The target is a tetratricopeptide repeat protein.

Target sequence: MQTDRLHKLLEFLESEPNDEFLQYALATEYLRLNEVDKALQYFENLVANHPNYTGTYYHLGKLYETLQRKDEALKIYQQGMTITRQKRDNHALSELQSAYNQAAGLYDDDDEDY

Starting nanobody, numbered sequentially along its chain: EVKLVESGGGLVQPGGSLRLSCAASGGDFSRAILGWYRQTPGKQRDLVADINSVGLADYGDSVKGRFTISRDNTKNTVYLQMNSLKPEDTAVYYCARPPFIYTPGSLGVGHYWGQGTQVTVSS

Predicted complex (target, then binder):
Amino acid sequence: MQTDRLHKLLEFLESEPNDEFLQYALATEYLRLNEVDKALQYFENLVANHPNYTGTYYHLGKLYETLQRKDEALKIYQQGMTITRQKRDNHALSELQSAYNQAAGLYDDDDEDY
Amino acid sequence: EVKLVESGGGLVQPGGSLRLSCAASGGDFSRAILGWYRQTPGKQRDLVADINSVGLADYGDSVKGRFTISRDNTKNTVYLQMNSLKPEDTAVYYCARPPFIYTPGSLGVGHYWGQGTQVTVSS
Repeated sequence: MQTDRLHKLLEFLESEPNDEFLQYALATEYLRLNEVDKALQYFENLVANHPNYTGTYYHLGKLYETLQRKDEALKIYQQGMTITRQKRDNHALSELQSAYNQAAGLYDDDDEDY
Repeated sequence: EVKLVESGGGLVQPGGSLRLSCAASGGDFSRAILGWYRQTPGKQRDLVADINSVGLADYGDSVKGRFTISRDNTKNTVYLQMNSLKPEDTAVYYCARPPFIYTPGSLGVGHYWGQGTQVTVSS
């Protein structure tokens, strides 16, 4: 349930509460532990406080999909595409575009791996 | 496509040391959780150690204090330093990347595996 690594992450975040790398690591640790509500909280905090941290948007959008919150997933993918386009991160932009199209039902011509 | 290639295995005497390397390609290495697992014939793969995106590690009970996992994001490589080796550490060691699996209404963890490297601890 809680691990030694989780306790260390929380302790480090106490010292550096606005560090986006620690918040991301904590969010993914909560995903790994299947603590969905806590993971969601930290990914949402990352979008609010670190909108230019491009690692967040794919996970948050996918998490909204697993929670049956499709409209929120689409909005988050769109926000991520705007940011990744501005930063010219074409790989992340492509991943977000694909996730958006799949979630929106815009194109379903394949047997997707995901 | 994620691809993982292990190296550094071999034969070593009890009490000796080895360092395993895993070269990774594909995906976002710097943000991934990476791990080492091991398997003996007829048994399931057991977690040896994993390490998160900020370099914090967890270890299996039988290796804690003897093994150290580390990562070098500039080389896309994860390492396992194995000290004070014992005959029961003999196994095939696998590098792994556990991707998150997002299905409607649930969340899971999968694994991408390398081909494995043999470690034999014998006098």

All structures and outcomes here are computed predictions and may not match real binding.

## Step 1: I33L+S53T+L107I

Binder I33 grazes target R32, binder S53 grazes target Y24 and A25, and binder L107 rests on target L31. The substitutions are predicted to diminish binding. T53 settles against target Y24, but binder I107 and F100 both lose target L31, so reduced hydrophobic burial may outweigh the gain.

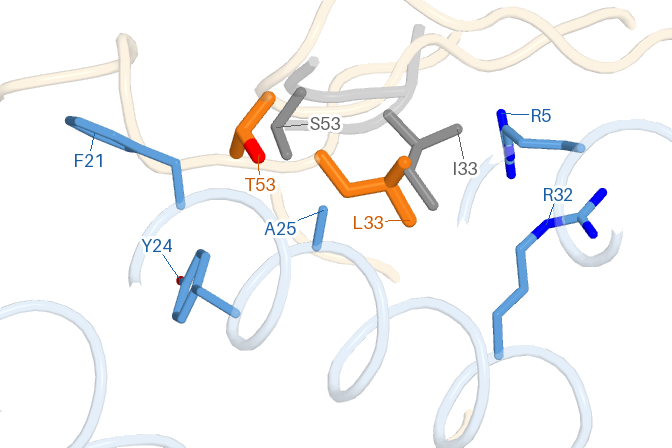
S53T and I33L (old side chains gray, new orange) with target R5, F21, Y24, A25 and R32 (blue). Here and below, any dashes link polar atoms that lie close in one sampled model; some don't hold up in repeat predictions, and the text doesn't count them.

## Step 2: S53D+G105K

In the starting design, S53 lightly touches target Y24 and A25, as G105 does target T66. This pair is computed to be unfavorable. D53 hydrogen-bonds to target Y24, but the binder shifts and its D50 loses a salt bridge to target R32, probably a poor trade.

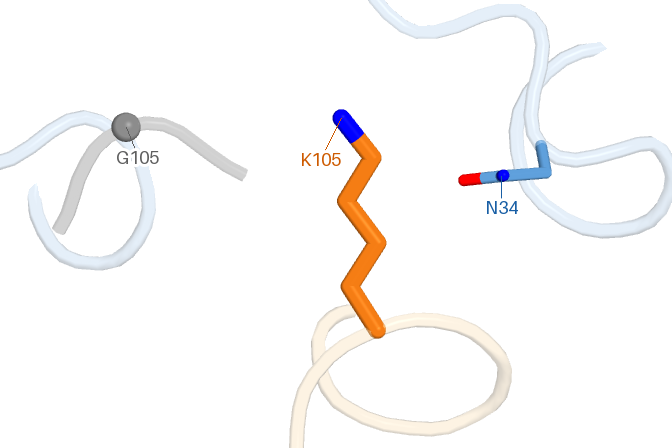
G105K with target N34, the old binder overlaid on the new pose.

## Step 3: L56D+A57F+L107I

Binder L56, in CDR2, nestles among target R5, K8, L9 and F12, while A57 brushes target R5 and L107 meets target L31. By the model, the variant is far less likely to bind. It has no reliable placement, perhaps because aspartate puts a charge against a hydrophobic patch.

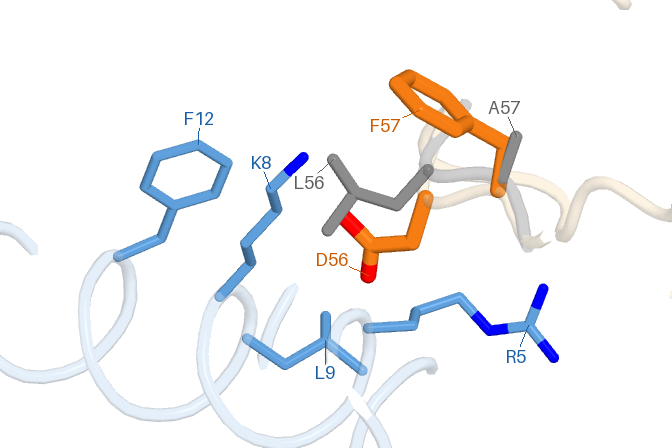
L56D and A57F overlaid on the earlier pose, with target R5, K8, L9 and F12.

## Step 4: D50T+L56Y+A57V

Binder D50 forms salt bridges with target R5 and R32, and binder L56 and A57 also meet R5. The combination is predicted to destabilize the complex severely. Its arrangement is uncertain; lost charge pairing or crowding by tyrosine could be responsible.

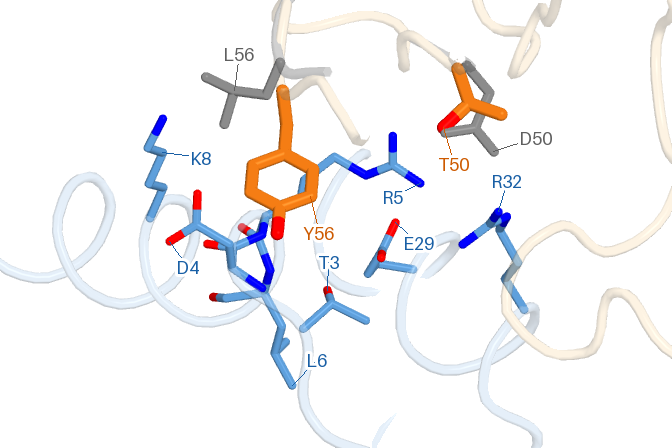
L56Y and D50T overlaid on the earlier pose, with target R5, K8, E29 and R32.

## Step 5: A57P+D58E

Binder A57 skims target R5, and binder D58 sits near the like-charged target E29. The pair is predicted to boost binding and is carried forward. E58 remains near E29 but now lies against target R5. Glutamate's longer reach may help, as may proline stiffening the backbone.

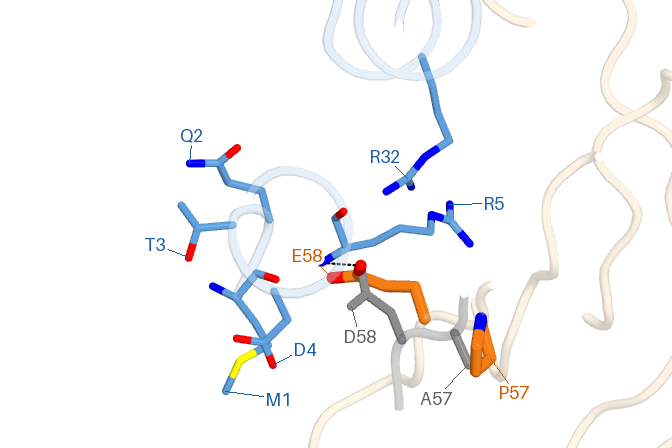
D58E and A57P with target M1 through R5 and R32.

## Step 6: L56I+P99Q+H111N

In the best design so far, L56 contacts target R5, L9 and F12, while P99 and H111 in CDR3 have no lasting target partner. These substitutions are computed to be favorable, and all are kept. I56 adds target K8, binder P98 reaches target R32, and binder L107 reaches target N34. Q99 and N111 stay off the target, so any contribution presumably comes through loop shape.

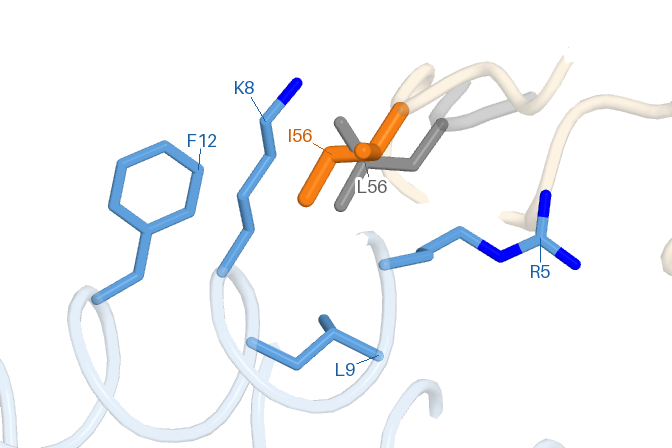
L56I with target R5, K8, L9 and F12.

## Step 7: P57I+E58A+Y102P

Binder P57 grazes target R5, whose backbone hydrogen-bonds to binder E58. Binder Y102 hydrogen-bonds to target H59 and lies against K62 and L63. The model makes this variant less likely to bind. A58 barely reaches the target and P102 meets target K62 and T66. Neither preserves the hydrogen bond, a plausible cost.

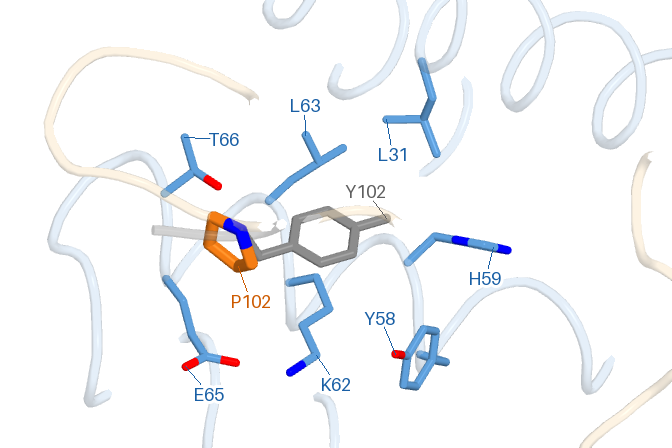
Y102P with target H59, K62, L63 and T66.

## Step 8: R31T+E58D+Y102F

Binder R31, in CDR1, lies along target Y24, Y53 and G55 and hydrogen-bonds to Y53 and T54. Binder E58 and Y102 bond to target R5 and H59, respectively. Together the changes are predicted to diminish binding. T31 keeps only target Y24, D58 approaches the negative target D4, and F102 still packs but lacks a hydroxyl. Lost polar contacts probably matter.

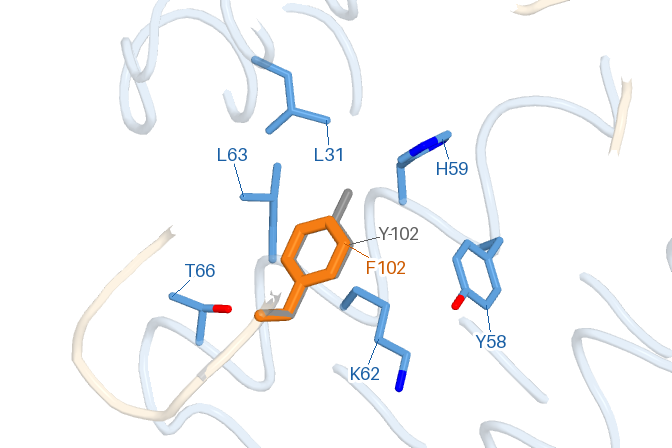
Y102F with target L31, H59, K62 and L63.

## Step 9: D50N+S53M+L107V

Binder D50 pairs with target R5 and R32, S53 skims target Y24 and A25, and L107 covers target L31, N34 and V36. The result is computed to be strongly unfavorable. The binder moves, leaving N50 and M53 without stable partners and V107 just touching target K62. Neutralizing D50 is a likely contributor, though it is not tested alone.

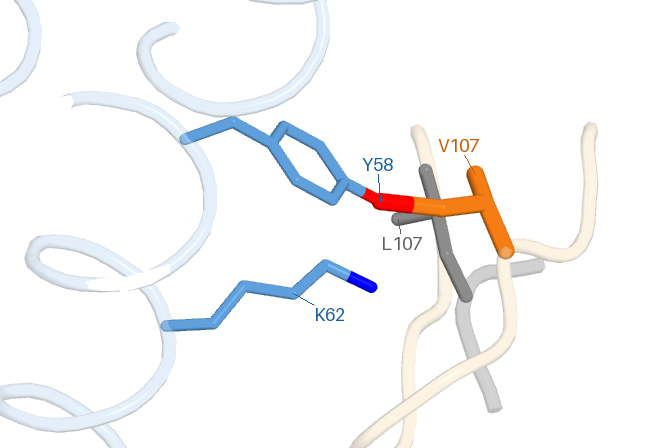
L107V with target Y58 and K62, the old binder overlaid on the new pose.

## Step 10: R31L+T103S

Binder R31 bonds to target Y53 and T54, while binder T103 brushes target T66. The pair is predicted to destabilize the complex. S103 keeps its light contact, but the new leucine engages only target Y24, suggesting that arginine's length and polar tip are useful.

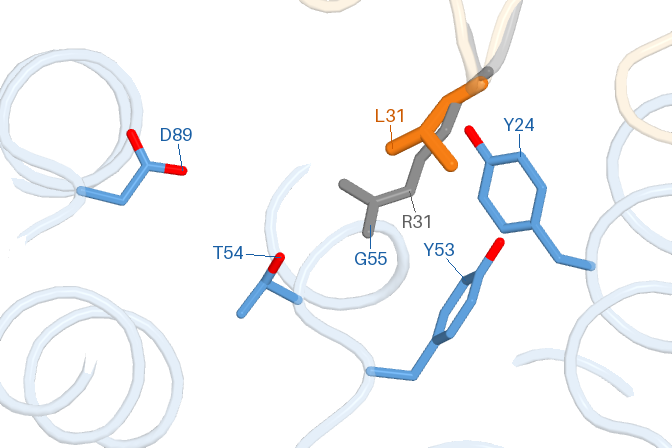
R31L with target Y24, Y53, T54 and G55.

## Step 11: D28S+E58D+F100M

Binder D28 grazes target H91, E58 contacts target Q2 and R5, and F100 sits among target L31, R32 and H59. Binding becomes less likely, by the model. S28 loses contact, D58 touches target R5 without the hydrogen bond, and M100 misses target H59. The shorter acid and the missing ring may both loosen the fit.

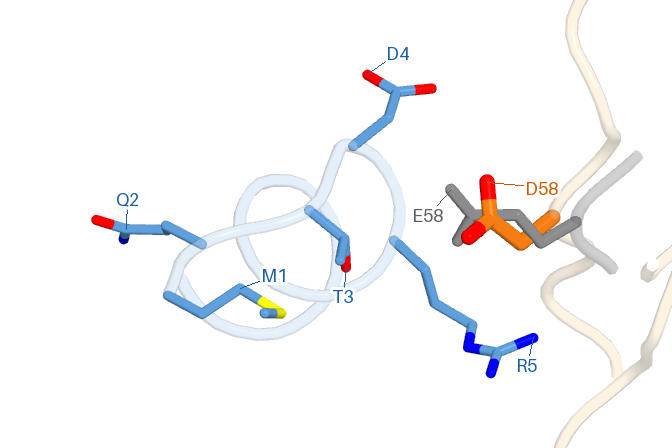
E58D with target M1 through R5.

## Step 12: R31T+L107V

Binder R31 reaches from target Y24 to Y53, T54 and G55, and binder L107 spans target L31, N34 and V36. Shortening both is computed to be unfavorable. T31 retains only target Y24 and V107 only target V36, so both seem too small for their sites.

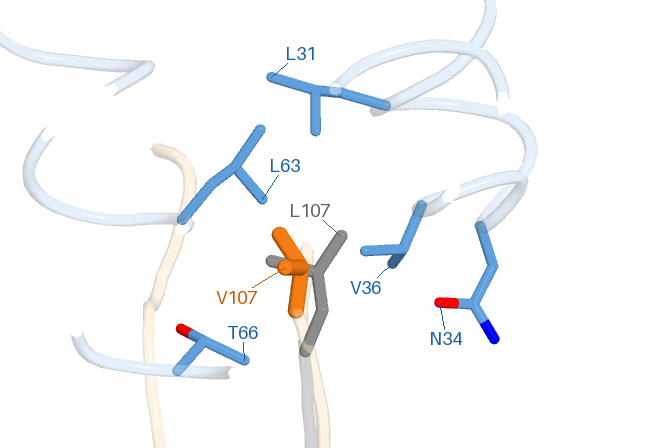
L107V with target L31, N34 and V36.

## Step 13: G105K+V109K

Binder G105 shares a backbone hydrogen bond with target T66, and binder V109 leans on target R32 and N34. The lysines are predicted to diminish binding sharply. Neither finds a stable target partner. The loop may depend on glycine's backbone freedom, and target R32 may repel a nearby positive charge.

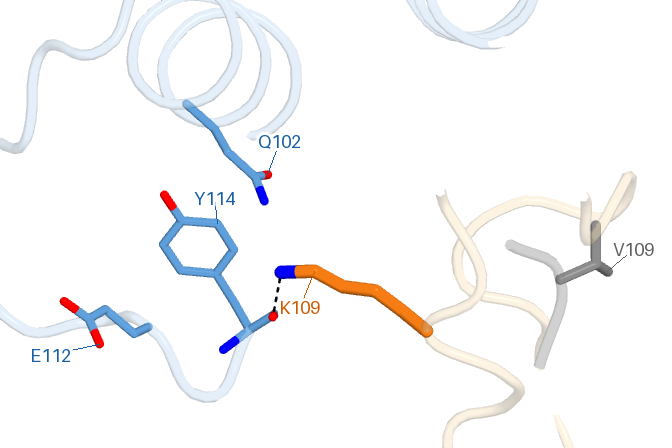
V109K with target Q102, E112 and Y114, the old binder overlaid on the new pose.

## Step 14: D28Q+E58H

Binder D28 just reaches target H91, while binder E58 touches target Q2 and bonds to the backbone of target R5. The model finds this variant much less likely to bind. Q28 skims target A92, and H58 turns to target M1. Removing acids, particularly the one beside R5, may weaken charge complementarity.

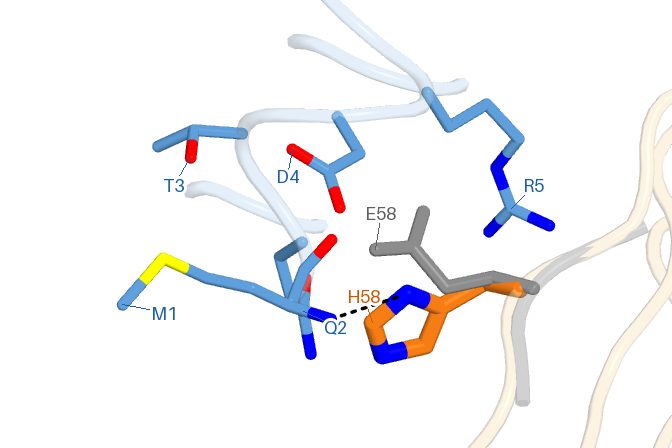
E58H with target M1 through R5.

## Step 15: F100S+P104Y

Binder F100 lies against target L31, R32 and H59, and binder P104 skirts target E65, T66 and Q68. The substitutions are predicted to destabilize the complex greatly. S100 makes no lasting contact, and the binder repositions with Y104 on target R32. Serine probably cannot fill the space the ring leaves.

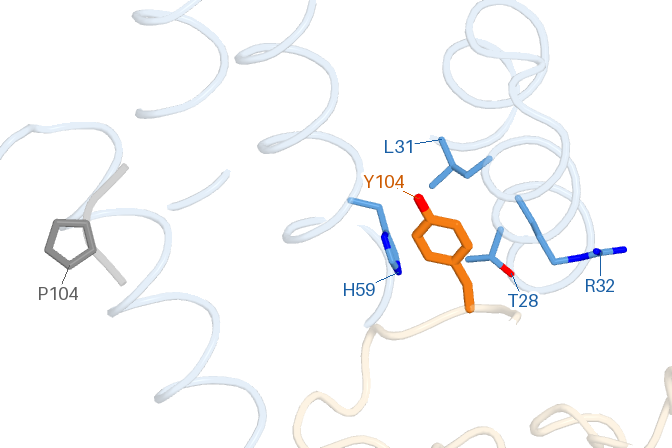
P104Y with target T28, L31, R32 and H59, the old binder overlaid on the new pose.

## Step 16: R31H+P57W+E58V

Binder R31 bonds to target Y53 and T54, while binder P57 and E58 adjoin target R5. This set is computed to be highly unfavorable. H31 preserves the packing, W57 gains a backbone hydrogen bond to target K8, and V58 touches target M1 and R5. However, hydrogen bonds from binder positions 31, 50 and 58 disappear, and packing apparently cannot replace them.

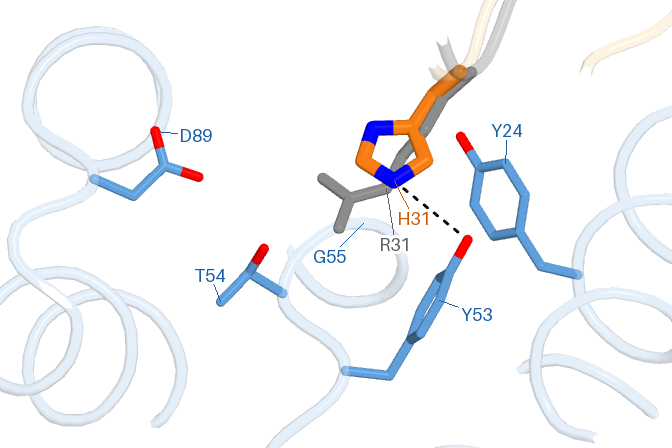
R31H with target Y24, Y53, T54 and G55.

## Step 17: Y102F+T103W

Binder Y102 engages target H59, K62 and L63, and binder T103 grazes target T66. The changes are predicted to diminish binding. In a shifted pose, W103 rests on target T66 and F102 moves to target N34. Losing the hydroxyl's bond to H59, or adding bulk next door, may displace CDR3.

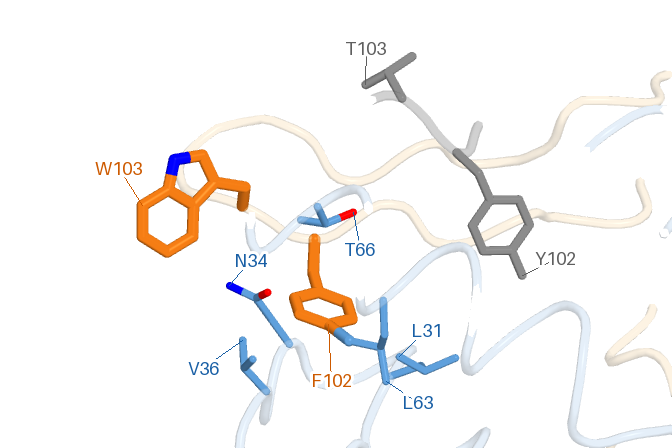
Y102F and T103W with target L31, N34 and T66, the old binder overlaid on the new pose.

## Step 18: N52D+P98L+L107F

Binder N52 touches target R5, P98 touches target R32, and L107 covers target L31, N34 and V36. The trio is predicted to stabilize the complex and is carried forward. Each position keeps its packing partners, while binder F100 trades target R32 for T28. The contacts alone do not explain the gain, but an acid near R5 and larger hydrophobic side chains could both help.

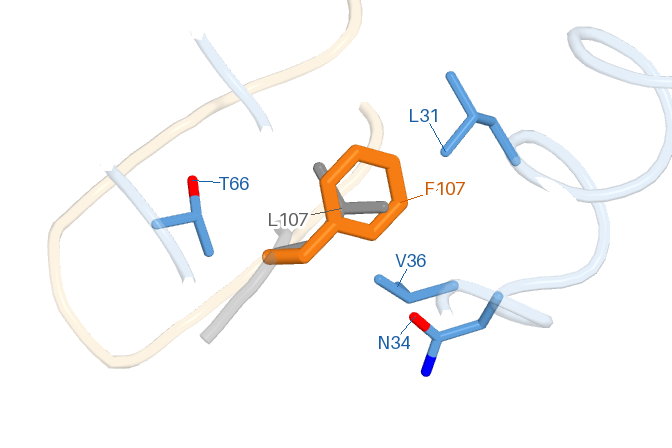
L107F with target L31, N34, V36 and T66.

## Step 19: D52I+Y102N+T103L

Binder D52 contacts target R5, Y102 bonds to target H59, and T103 has a backbone hydrogen bond with target T66. By the model, binding is far less likely. The binder shifts, with I52 on target R5 and L9, L103 on target L31 and R32, and N102 unengaged. Asparagine is probably too short to stand in for tyrosine, and the lost acid may add to the cost.

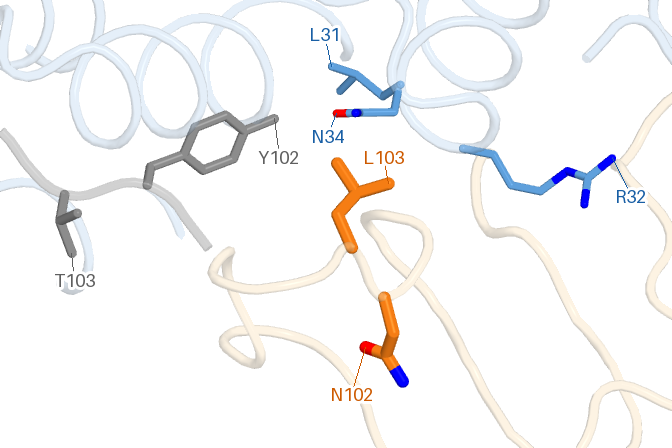
Y102N and T103L with target L31, R32 and N34, the old binder overlaid on the new pose.

## What the target wants

The best design overall comes from step 18 and carries N52D+L56I+A57P+D58E+P98L+P99Q+L107F+H111N. Its interface is confidently modelled, and it is predicted to be far more likely to bind than the start.

Final sequence: EVKLVESGGGLVQPGGSLRLSCAASGGDFSRAILGWYRQTPGKQRDLVADIDSVGIPEYGDSVKGRFTISRDNTKNTVYLQMNSLKPEDTAVYYCARLQFIYTPGSFGVGNYWGQGTQVTVSS

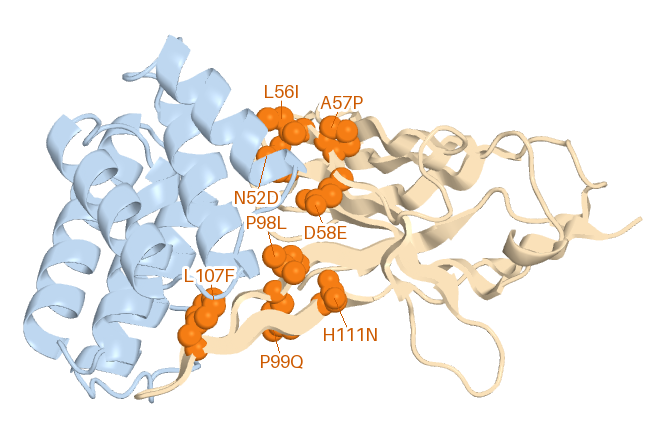
The final complex, with the target pale blue, the binder pale orange and side chains that differ from the start as orange spheres.

Because substitutions always come in groups, preferences at single positions are inferences. In CDR2, the predictions favor acids around target R5 and R32, supplied by binder D50, D52 and E58. Next to them, the aliphatic V54 covers target F21 and A25, and I56 covers target L9 and F12. In CDR1, they favor arginine at 31, long enough to hydrogen-bond to target Y53 and T54.

In CDR3, the predictions favor aromatic rings: F100 against target T28, L31 and H59, Y102 with its hydroxyl available to target H59, and F107 over target L31, N34 and V36. Binder L98 rests on target R32, and binder G105 bonds to the backbone of target T66.

The predictions argue against removing the CDR2 acids, placing aspartate or tyrosine at binder position 56, shrinking the side chains at 31, 100, 102 or 107, and introducing lysines at 105 and 109.